The target is a peptidase inhibitor family I36 protein from Streptosporangiaceae, and the binder is a nanobody. Every structure here is a computer model, and the verdicts on binding are computed from those models, not measured. Residues are numbered sequentially along each chain, not by an antibody scheme.

Target sequence: MKQAASSCPSGEICLWREKNYNGVPWRWSPSDGTRALPRNMLNHVYSFYASASGCFIDSGGERRRVSPGHFSRVYNTNFGTKVDTIAPFC

Starting nanobody: QVQLQESGGGLVQAGGSLKLSCTASGLTPSIANLGWFRQIARKKREFVASILIDDGITNYLDSVKGRFIISRDDAKNTLYLQMNSLKPEDTAVYYCAADNSLDEELDADYVQYWGQGTQVTVSS

Structure prediction before any mutation:
Amino acid sequence: MKQAASSCPSGEICLWREKNYNGVPWRWSPSDGTRALPRNMLNHVYSFYASASGCFIDSGGERRRVSPGHFSRVYNTNFGTKVDTIAPFC
Amino acid sequence: QVQLQESGGGLVQAGGSLKLSCTASGLTPSIANLGWFRQIARKKREFVASILIDDGITNYLDSVKGRFIISRDDAKNTLYLQMNSLKPEDTAVYYCAADNSLDEELDADYVQYWGQGTQVTVSS
């Protein structure tokens, strides 16, 4: 089963620098508002779990909506290594 | 809850075509990835093709790339697999699959919803 779901609190989106949820995630909630990712997370979002709705924004301004229950163990597609901002709405 | 039902399988001669359909009902907003697997008896289910719902990004097993086309009709909640230039080695039970991942390829060990399967038999 997906261990990241149990370790990402309801109301938050959790981002990892490593594939397969390895390590300590950076956690964000929509009530935090629009945030630039920390320096150590830029271009290094390799897995995520969403326990809230949100919007990933890449360095080129492309937006990807995420909903509660969405995840990736290997978010090294064209988008995950470019995410620099997270926002409550797309 | 989410239910997937395949149709369109059958017997076809090598070089022929089939189009498989998978009708989905009870889709939740969290379903993000749809795809097809195939299984030859007593072997593991093999990934064939996938499509991300929001982005439309597709991925294919190398041996079917250029011959199979995955597509989706949003209005009908139906997933398709157009299978062209069929070969005897494509003979298998084909399964529709869905999960909440944004991965480019579905992983059979983590698929949340499976259809019942539809038999495709390609005769030489």

The starting design sits on a strand-rich face of the target, mostly through its CDR3. Asn100 and Leu102 pair backbone to backbone with target Phe71, and Leu102 also packs on Phe48. Asp103 hydrogen-bonds to Ser72 and the backbone of Arg73, while Asp107 forms a salt bridge with Arg73. From CDR1, the Ser30 backbone hydrogen-bonds to His70; from CDR2, Asp55 forms a salt bridge with Arg64. This design is the first incumbent.

### Variant 1: positions 32 and 102

This variant has proline in place of Ala32 (CDR1) and tryptophan in place of Leu102 (CDR3). Ala32 packs on target His70; Leu102 packs on Phe48 and pairs with the Phe71 backbone.

With both replacements, the complex is predicted to be more stable, and the variant becomes the incumbent. Pro32 still packs on His70. Trp102 keeps the old contacts and adds Arg64, His70 and Tyr75, with hydrogen bonds to His70 and, through its backbone, Asn78. The broad aromatic side chain probably accounts for the wider contact, though the two replacements are not separated.

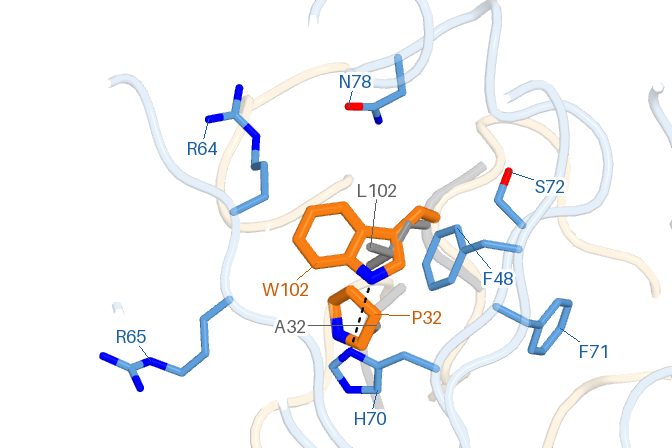
Close-up of tryptophan in place of Leu102 and proline in place of Ala32, with the old side chains gray, the new ones orange and target residues including Phe48, Arg64, His70 and Phe71 blue. The close-ups each come from a single predicted structure, whose polar contacts are dashed; only those that persist from model to model count as bonds in the text.

### Variant 2: positions 103 and 105

Here serine stands in place of Asp103 and aspartate in place of Glu105, both in CDR3. In the incumbent, Asp103 forms a salt bridge with target Arg73 and hydrogen-bonds to Ser72 and the backbones of Arg73 and Val74. Glu105 has no steady contact.

The call is flat: predicted binding is about the same, and the incumbent stays. The binder settles differently, however. Ser103 now packs on Tyr75, while Asp105 hydrogen-bonds to Thr77 and to the backbones of Thr77 and Asn78. The polar contacts of Asp105 may offset those lost at position 103.

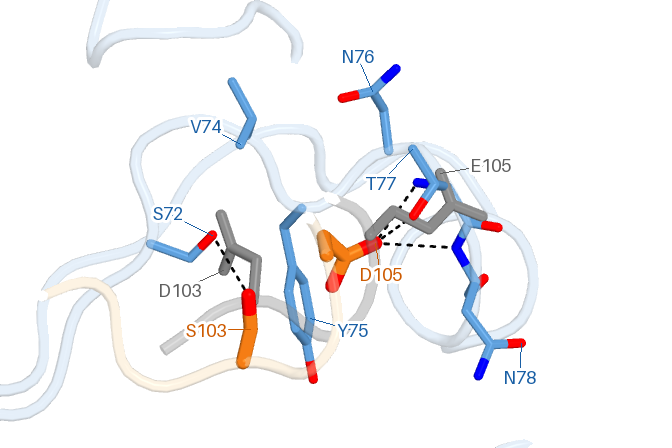
Close-up of aspartate in place of Glu105 and serine in place of Asp103, the old binder laid onto the new pose, with target residues Ser72, Val74, Tyr75, Thr77 and Asn78.

### Variant 3: positions 103 and 110

The replacements are leucine for Asp103 and phenylalanine for Tyr110, again in CDR3. Asp103 has the polar contacts just described; Tyr110 packs on target Met1 and Arg73.

Together they weaken predicted binding severely, and the incumbent stays. The model gives no reliable arrangement, so new contacts cannot be read. Leucine cannot supply the charge or hydrogen bonds of Asp103, a likely part of the loss.

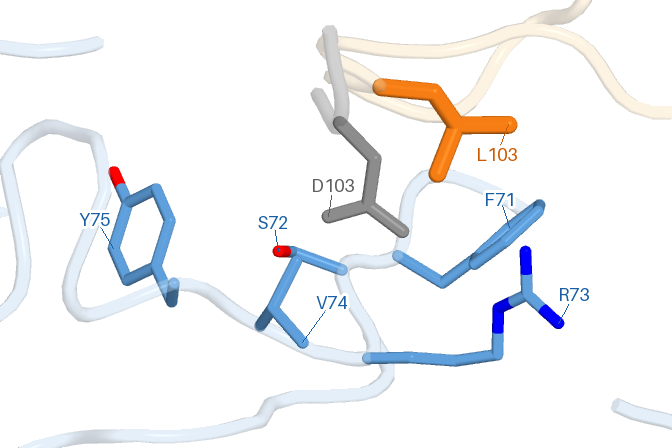
Close-up of leucine in place of Asp103, laid onto the earlier design's pose, with target residues Phe71, Ser72, Arg73, Val74 and Tyr75.

### Variant 4: positions 32 and 102

Asparagine replaces Pro32 and aspartate replaces Trp102. Pro32 packs on target His70, and Trp102 spans Phe48, Arg64, His70 and Tyr75.

Put simply, this binder is expected to hold the target far less tightly, and the incumbent stays. Its placement is too uncertain to yield contacts. A small, charged aspartate is a poor substitute for a large aromatic among these residues, which may explain much of the drop; the share due to Asn32 is unknown.

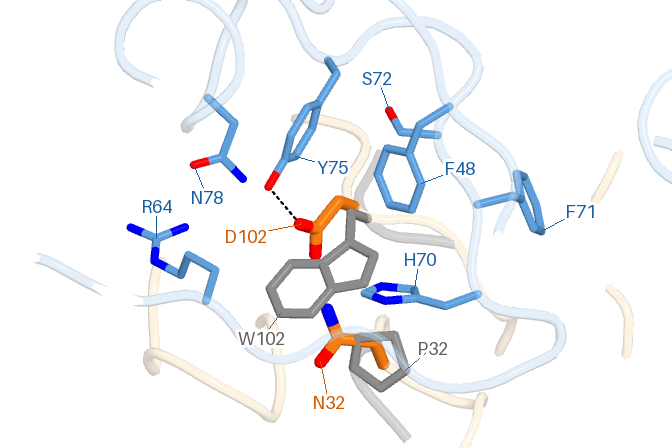
Close-up of aspartate in place of Trp102 and asparagine in place of Pro32, with target residues Phe48, Arg64, His70, Phe71, Tyr75 and Asn78.

### Variant 5: positions 30 and 55

This variant carries threonine in place of Ser30 (CDR1) and isoleucine in place of Asp55 (CDR2). Ser30 hydrogen-bonds to target His70 through its backbone. Asp55 forms a salt bridge with Arg64 and a hydrogen bond with Asn78.

The complex is predicted to be about as stable as before, so the incumbent stays. Thr30 keeps the backbone bond, which does not depend on the side chain. Ile55 packs on Arg64 without the salt bridge, suggesting that this charge pair contributes little or that packing compensates.

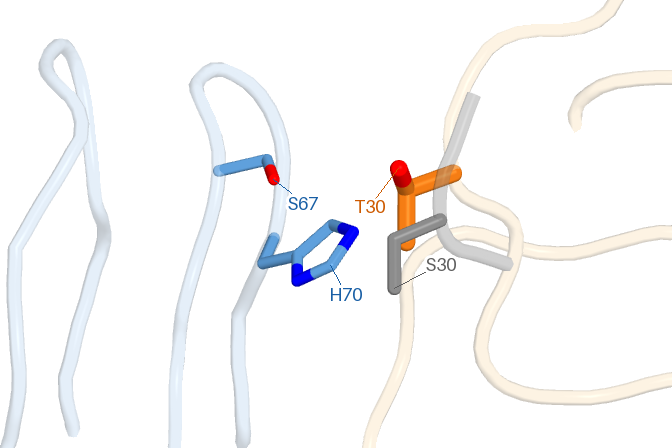
Close-up of threonine in place of Ser30, with target residues Ser67 and His70.

### Variant 6: positions 32 and 103

Isoleucine takes the place of Pro32 and serine that of Asp103. Pro32 packs on target His70; Asp103 bonds with Ser72, Arg73 and Val74.

The call is sharply down for predicted binding, and the incumbent stays. No dependable interface emerges. Serine lacks the charge that pairs with Arg73, a plausible weakness, but Ser103 came through without a clear loss beside Asp105, so it need not be damaging in every setting.

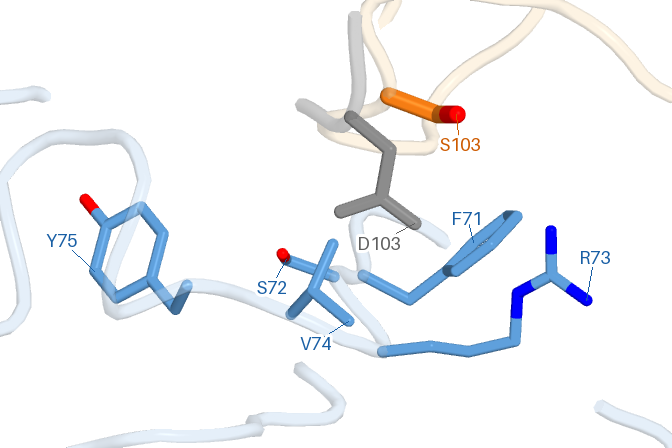
Close-up of serine in place of Asp103, laid onto the earlier design's pose, with target residues Phe71, Ser72, Arg73, Val74 and Tyr75.

### Variant 7: positions 29 and 104

Serine replaces Pro29 in CDR1, and aspartate replaces Glu104 in CDR3. Pro29 has no steady contact, and Glu104 only grazes target Thr77.

These replacements improve predicted binding, and the variant becomes the incumbent. Ser29 lightly touches Ser67 and His70, while Asp104 keeps the faint contact with Thr77. Such small changes do not explain the gain, nor show which replacement matters.

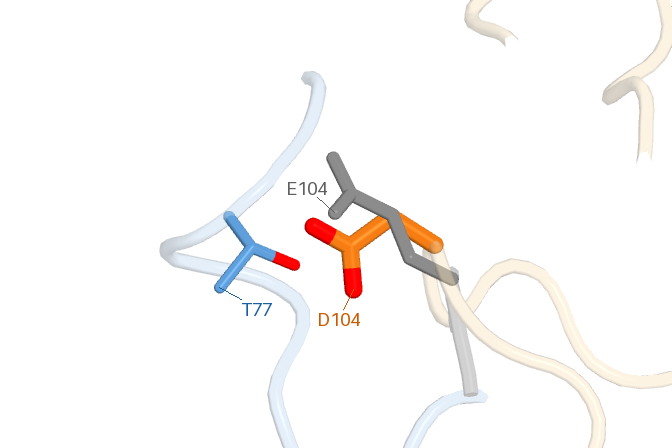
Close-up of aspartate in place of Glu104, with target residue Thr77.

### Variant 8: positions 57 and 102

The replacements are serine for Ile57 in CDR2 and leucine for Trp102 in CDR3. Ile57 has no steady contact. Trp102 packs on target Phe48, Arg64, Val66, His70 and Tyr75 and hydrogen-bonds to His70.

Put simply, the binder is predicted to hold on less tightly, and the incumbent stays. Leu102 retains Phe48 and the backbone bonds to Phe71 and Asn78, but loses the rest; Ser57 still touches nothing steadily. Leucine's smaller, non-aromatic side chain is a likely contributor.

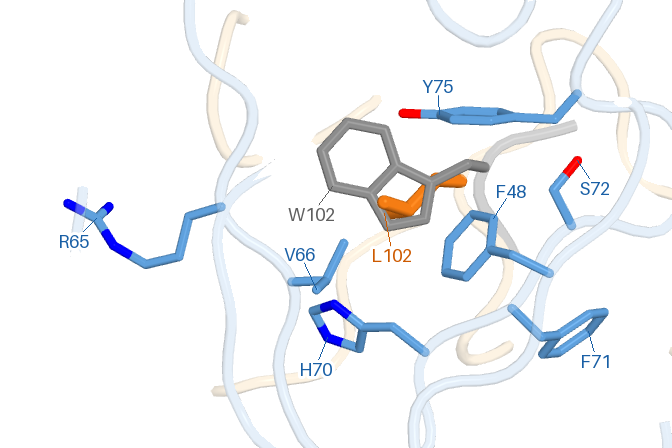
Close-up of leucine in place of Trp102, with target residues Phe48, Val66, His70, Phe71 and Tyr75.

### Variant 9: positions 30 and 110

Threonine stands in place of Ser30 and glutamine in place of Tyr110. The Ser30 backbone bonds to target His70, and Tyr110 lightly touches Arg73.

The complex is modelled as about equally stable, and the incumbent stays. Thr30 preserves the backbone bond, and Gln110 makes light contact with Phe71 and Arg73. With so little contact at stake, a flat result is unsurprising.

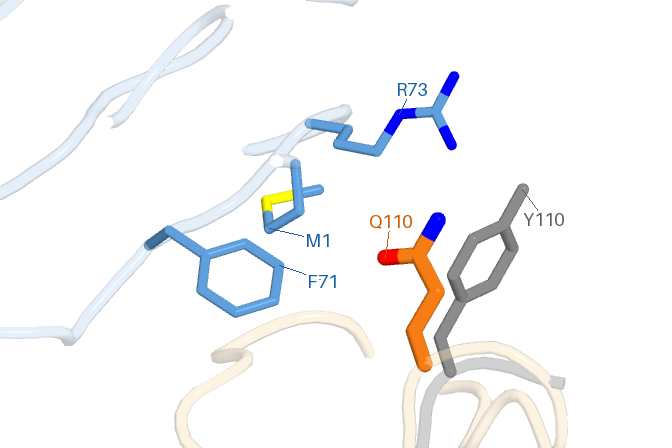
Close-up of glutamine in place of Tyr110, with target residues Met1, Phe71 and Arg73.

### Variant 10: positions 29 and 103

Alanine replaces Ser29, and methionine replaces Asp103. Ser29 grazes target Ser67 and His70; Asp103 holds its salt bridge with Arg73 and its hydrogen bonds.

The call is strongly down for predicted binding, and the incumbent stays. The modelled position is not trustworthy enough to describe contacts. Methionine, like leucine, is uncharged and cannot form the salt bridge, which probably hurts.

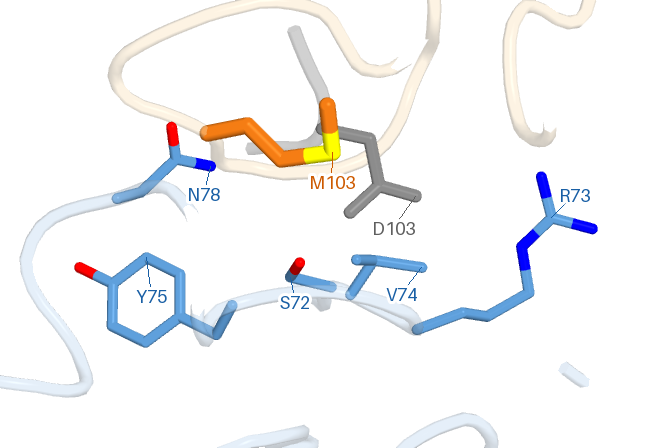
Close-up of methionine in place of Asp103, with target residues Ser72, Arg73, Val74, Tyr75 and Asn78.

### Variant 11: positions 32 and 54

Glutamine takes the place of Pro32, and asparagine that of Asp54 in CDR2. Pro32 packs on target His70, and Asp54 packs on Arg64.

This pair weakens predicted binding, and the incumbent stays. Gln32 still packs on His70, but Asn54 has no steady contact. Trp102 gains packing on Phe56 and Arg65 without rescuing the result. Losing a negative charge near Arg64 may matter, though Gln32 could share the blame.

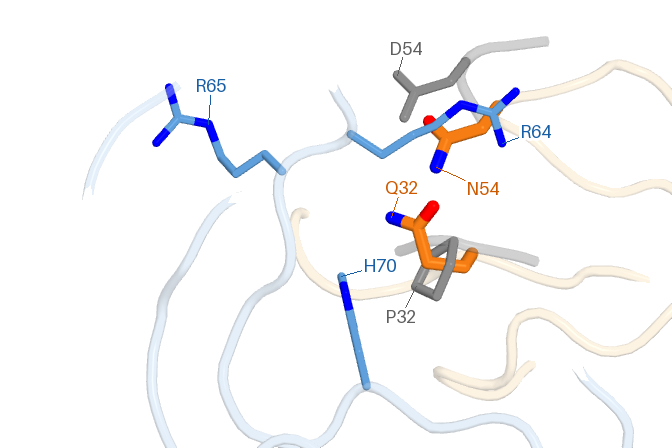
Close-up of glutamine in place of Pro32 and asparagine in place of Asp54, with target residues Arg64, Arg65 and His70.

### Variant 12: positions 102 and 104

Asparagine replaces Trp102, and threonine replaces Asp104. Trp102 has its broad contact with the target strands; Asp104 barely reaches Thr77.

Put simply, the binder is predicted to grip much less tightly, and the incumbent stays. Asn102 keeps packing on Phe48 and Tyr75 and the backbone bonds to Phe71 and Asn78. Thr104 still grazes Thr77, and Asp107 gains a salt bridge with Arg73. The loss of the large aromatic surface probably outweighs that gain.

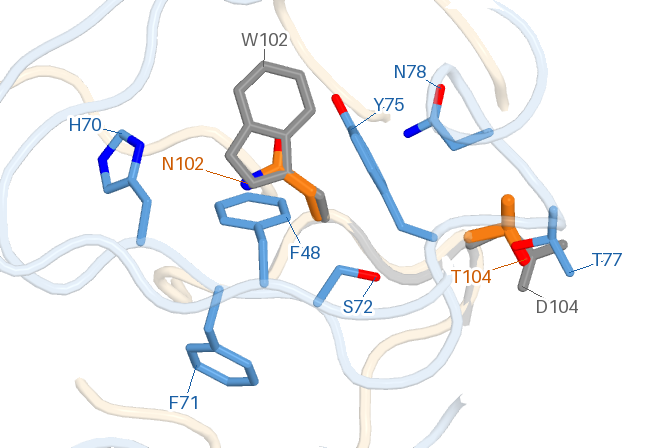
Close-up of asparagine in place of Trp102 and threonine in place of Asp104, with target residues Phe48, His70, Phe71, Tyr75, Thr77 and Asn78.

### Variant 13: positions 29 and 57

Isoleucine stands in place of Ser29 and tyrosine in place of Ile57. Ser29 makes light contact with target Ser67 and His70; Ile57 has no steady partner.

The complex is predicted to be less stable, and the incumbent stays. Ile29 packs on Ser67, Tyr57 finds no steady contact, and Trp102 gains packing on Phe56. The contacts do not account for the loss.

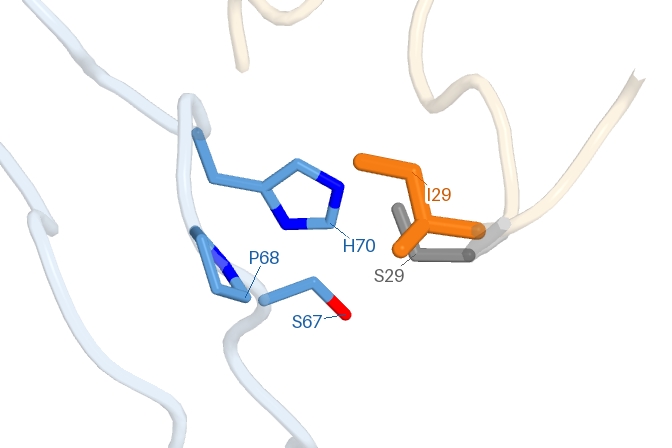
Close-up of isoleucine in place of Ser29, with target residues Ser67, Pro68 and His70.

### Variant 14: positions 29 and 110

Arginine replaces Ser29, and proline replaces Tyr110. Both old residues touch the target only lightly, Ser29 at Ser67 and His70 and Tyr110 at Arg73.

The call is down for predicted binding, and the incumbent stays. Arg29 grazes Ser67 alone, Pro110 grazes Met1 and Arg73, and Asp103 loses its bond to the Val74 backbone. Proline's rigidity may disturb the loop, but Arg29 cannot be excluded as a cause.

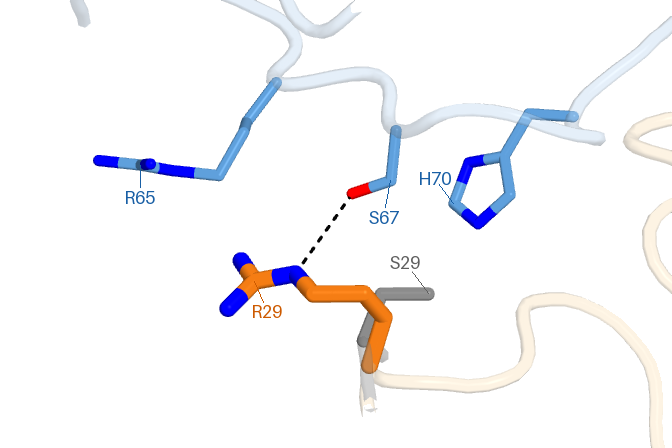
Close-up of arginine in place of Ser29, with target residues Arg65, Ser67 and His70.

### Variant 15: positions 102 and 110

Here isoleucine replaces Trp102 and glutamate replaces Tyr110. Trp102 makes its wide aromatic contact with the target, while Tyr110 lightly touches Arg73.

The two replacements greatly weaken predicted binding, and the incumbent stays. The model leaves the interface unresolved. Isoleucine is greasy but smaller than tryptophan and not aromatic, which plausibly contributes.

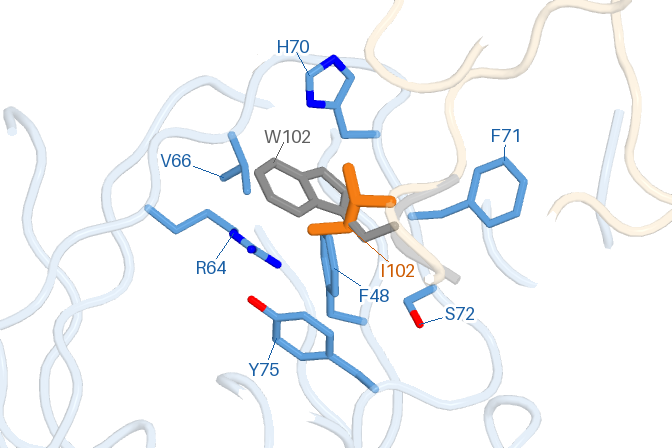
Close-up of isoleucine in place of Trp102, with target residues Phe48, Arg64, Val66, His70, Phe71 and Tyr75.

### Variant 16: positions 99 and 110

Glutamate takes the place of Asp99, and arginine that of Tyr110, both in CDR3. Asp99 grazes target Phe71, and Tyr110 grazes Arg73.

Put simply, the binder is expected to hold the target more tightly, and this variant becomes the incumbent. Glu99 packs on Phe71 and forms a salt bridge with Arg73. Arg110 packs on Arg73 despite the like charge, while Trp102 loses its hydrogen bond to His70. The new opposite-charge pair is a reasonable source of the gain, but the replacements are not tested apart.

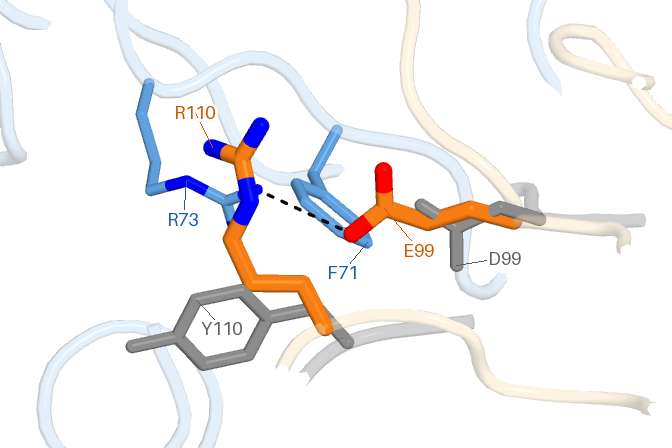
Close-up of glutamate in place of Asp99 and arginine in place of Tyr110, with target residues Phe71 and Arg73.

### Variant 17: positions 57 and 103

Serine replaces Ile57, and glutamate replaces Asp103. Ile57 lightly touches target Asn78; Asp103 has its salt bridge with Arg73 and hydrogen bonds along Ser72, Arg73 and Val74.

The complex is predicted to be far less stable, and the incumbent stays. No firm set of contacts can be assigned. Glutamate keeps the negative charge but is longer, so size as well as charge may matter at position 103.

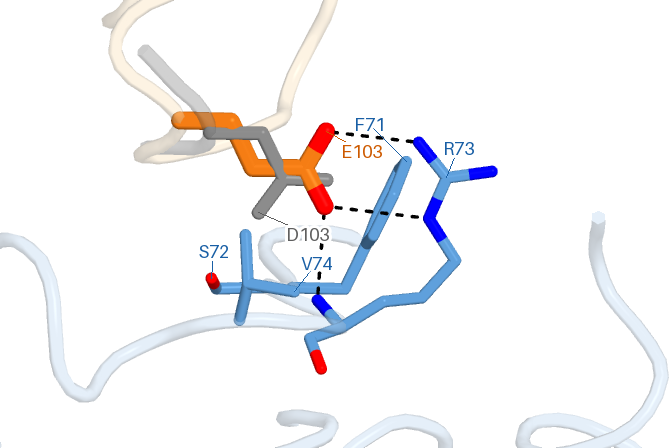
Close-up of glutamate in place of Asp103, with target residues Phe71, Ser72, Arg73 and Val74.

### Variant 18: positions 108 and 110

Proline stands in place of Ala108 and glutamine in place of Arg110. Ala108 has no steady contact, and Arg110 packs on target Arg73.

The call is down for predicted binding, and the incumbent stays. Pro108 still makes no steady contact, and Gln110 packs on Met1 instead of Arg73. Proline may constrain the loop unfavorably, but the contacts do not settle which replacement is responsible.

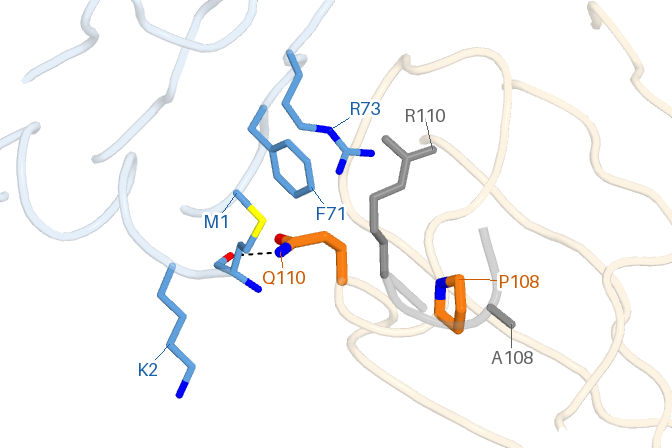
Close-up of glutamine in place of Arg110 and proline in place of Ala108, with target residues Met1, Lys2, Phe71 and Arg73.

### The final design and what the target wants

The variant with Glu99 and Arg110 is the overall best, with a large predicted improvement over the start. It also carries Ser29, Pro32, Trp102 and Asp104.

Final nanobody: QVQLQESGGGLVQAGGSLKLSCTASGLTSSIPNLGWFRQIARKKREFVASILIDDGITNYLDSVKGRFIISRDDAKNTLYLQMNSLKPEDTAVYYCAAENSWDDELDADRVQYWGQGTQVTVSS

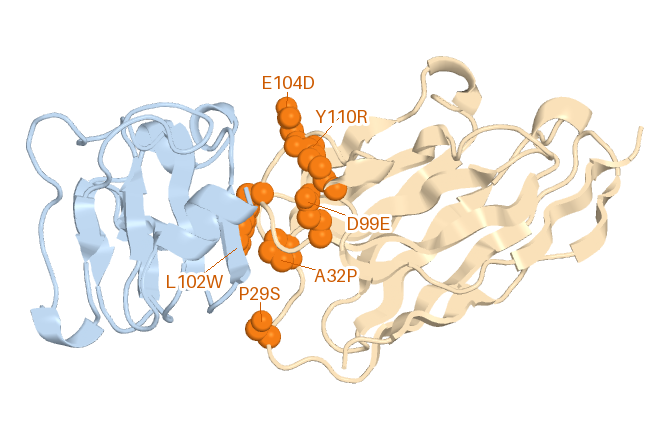
The whole final complex, with the target pale blue, the binder pale orange and the side chains that differ from the start shown as orange spheres.

The predictions favor a CDR3 that pairs with the Phe71 backbone and places a large aromatic at position 102, against Phe48, Val66, His70 and Tyr75. Tryptophan is the best choice seen there; every variant that replaces it with leucine, isoleucine, asparagine or aspartate scores lower, though always with a second replacement.

Position 103 favors a short, negatively charged side chain that can meet Ser72, Arg73 and Val74. Leucine, methionine and glutamate all accompany large predicted losses. Serine does so once but is tolerated once, alongside Asp105 in a different arrangement. Arg73 also appears to welcome the negative charge of Glu99.

Around the edges, the lessons are softer. Proline at position 32 is the safest choice seen for packing on His70, and a negative charge at position 54 seems useful near Arg64. Position 30 tolerates serine or threonine because its backbone makes the bond, and position 55 accepts isoleucine. Serine at position 29 is preferable to the bulkier or less polar replacements tried, always in combination. Position 110 is permissive toward glutamine in one setting, while arginine belongs to the best design; proline there or at position 108 is better avoided.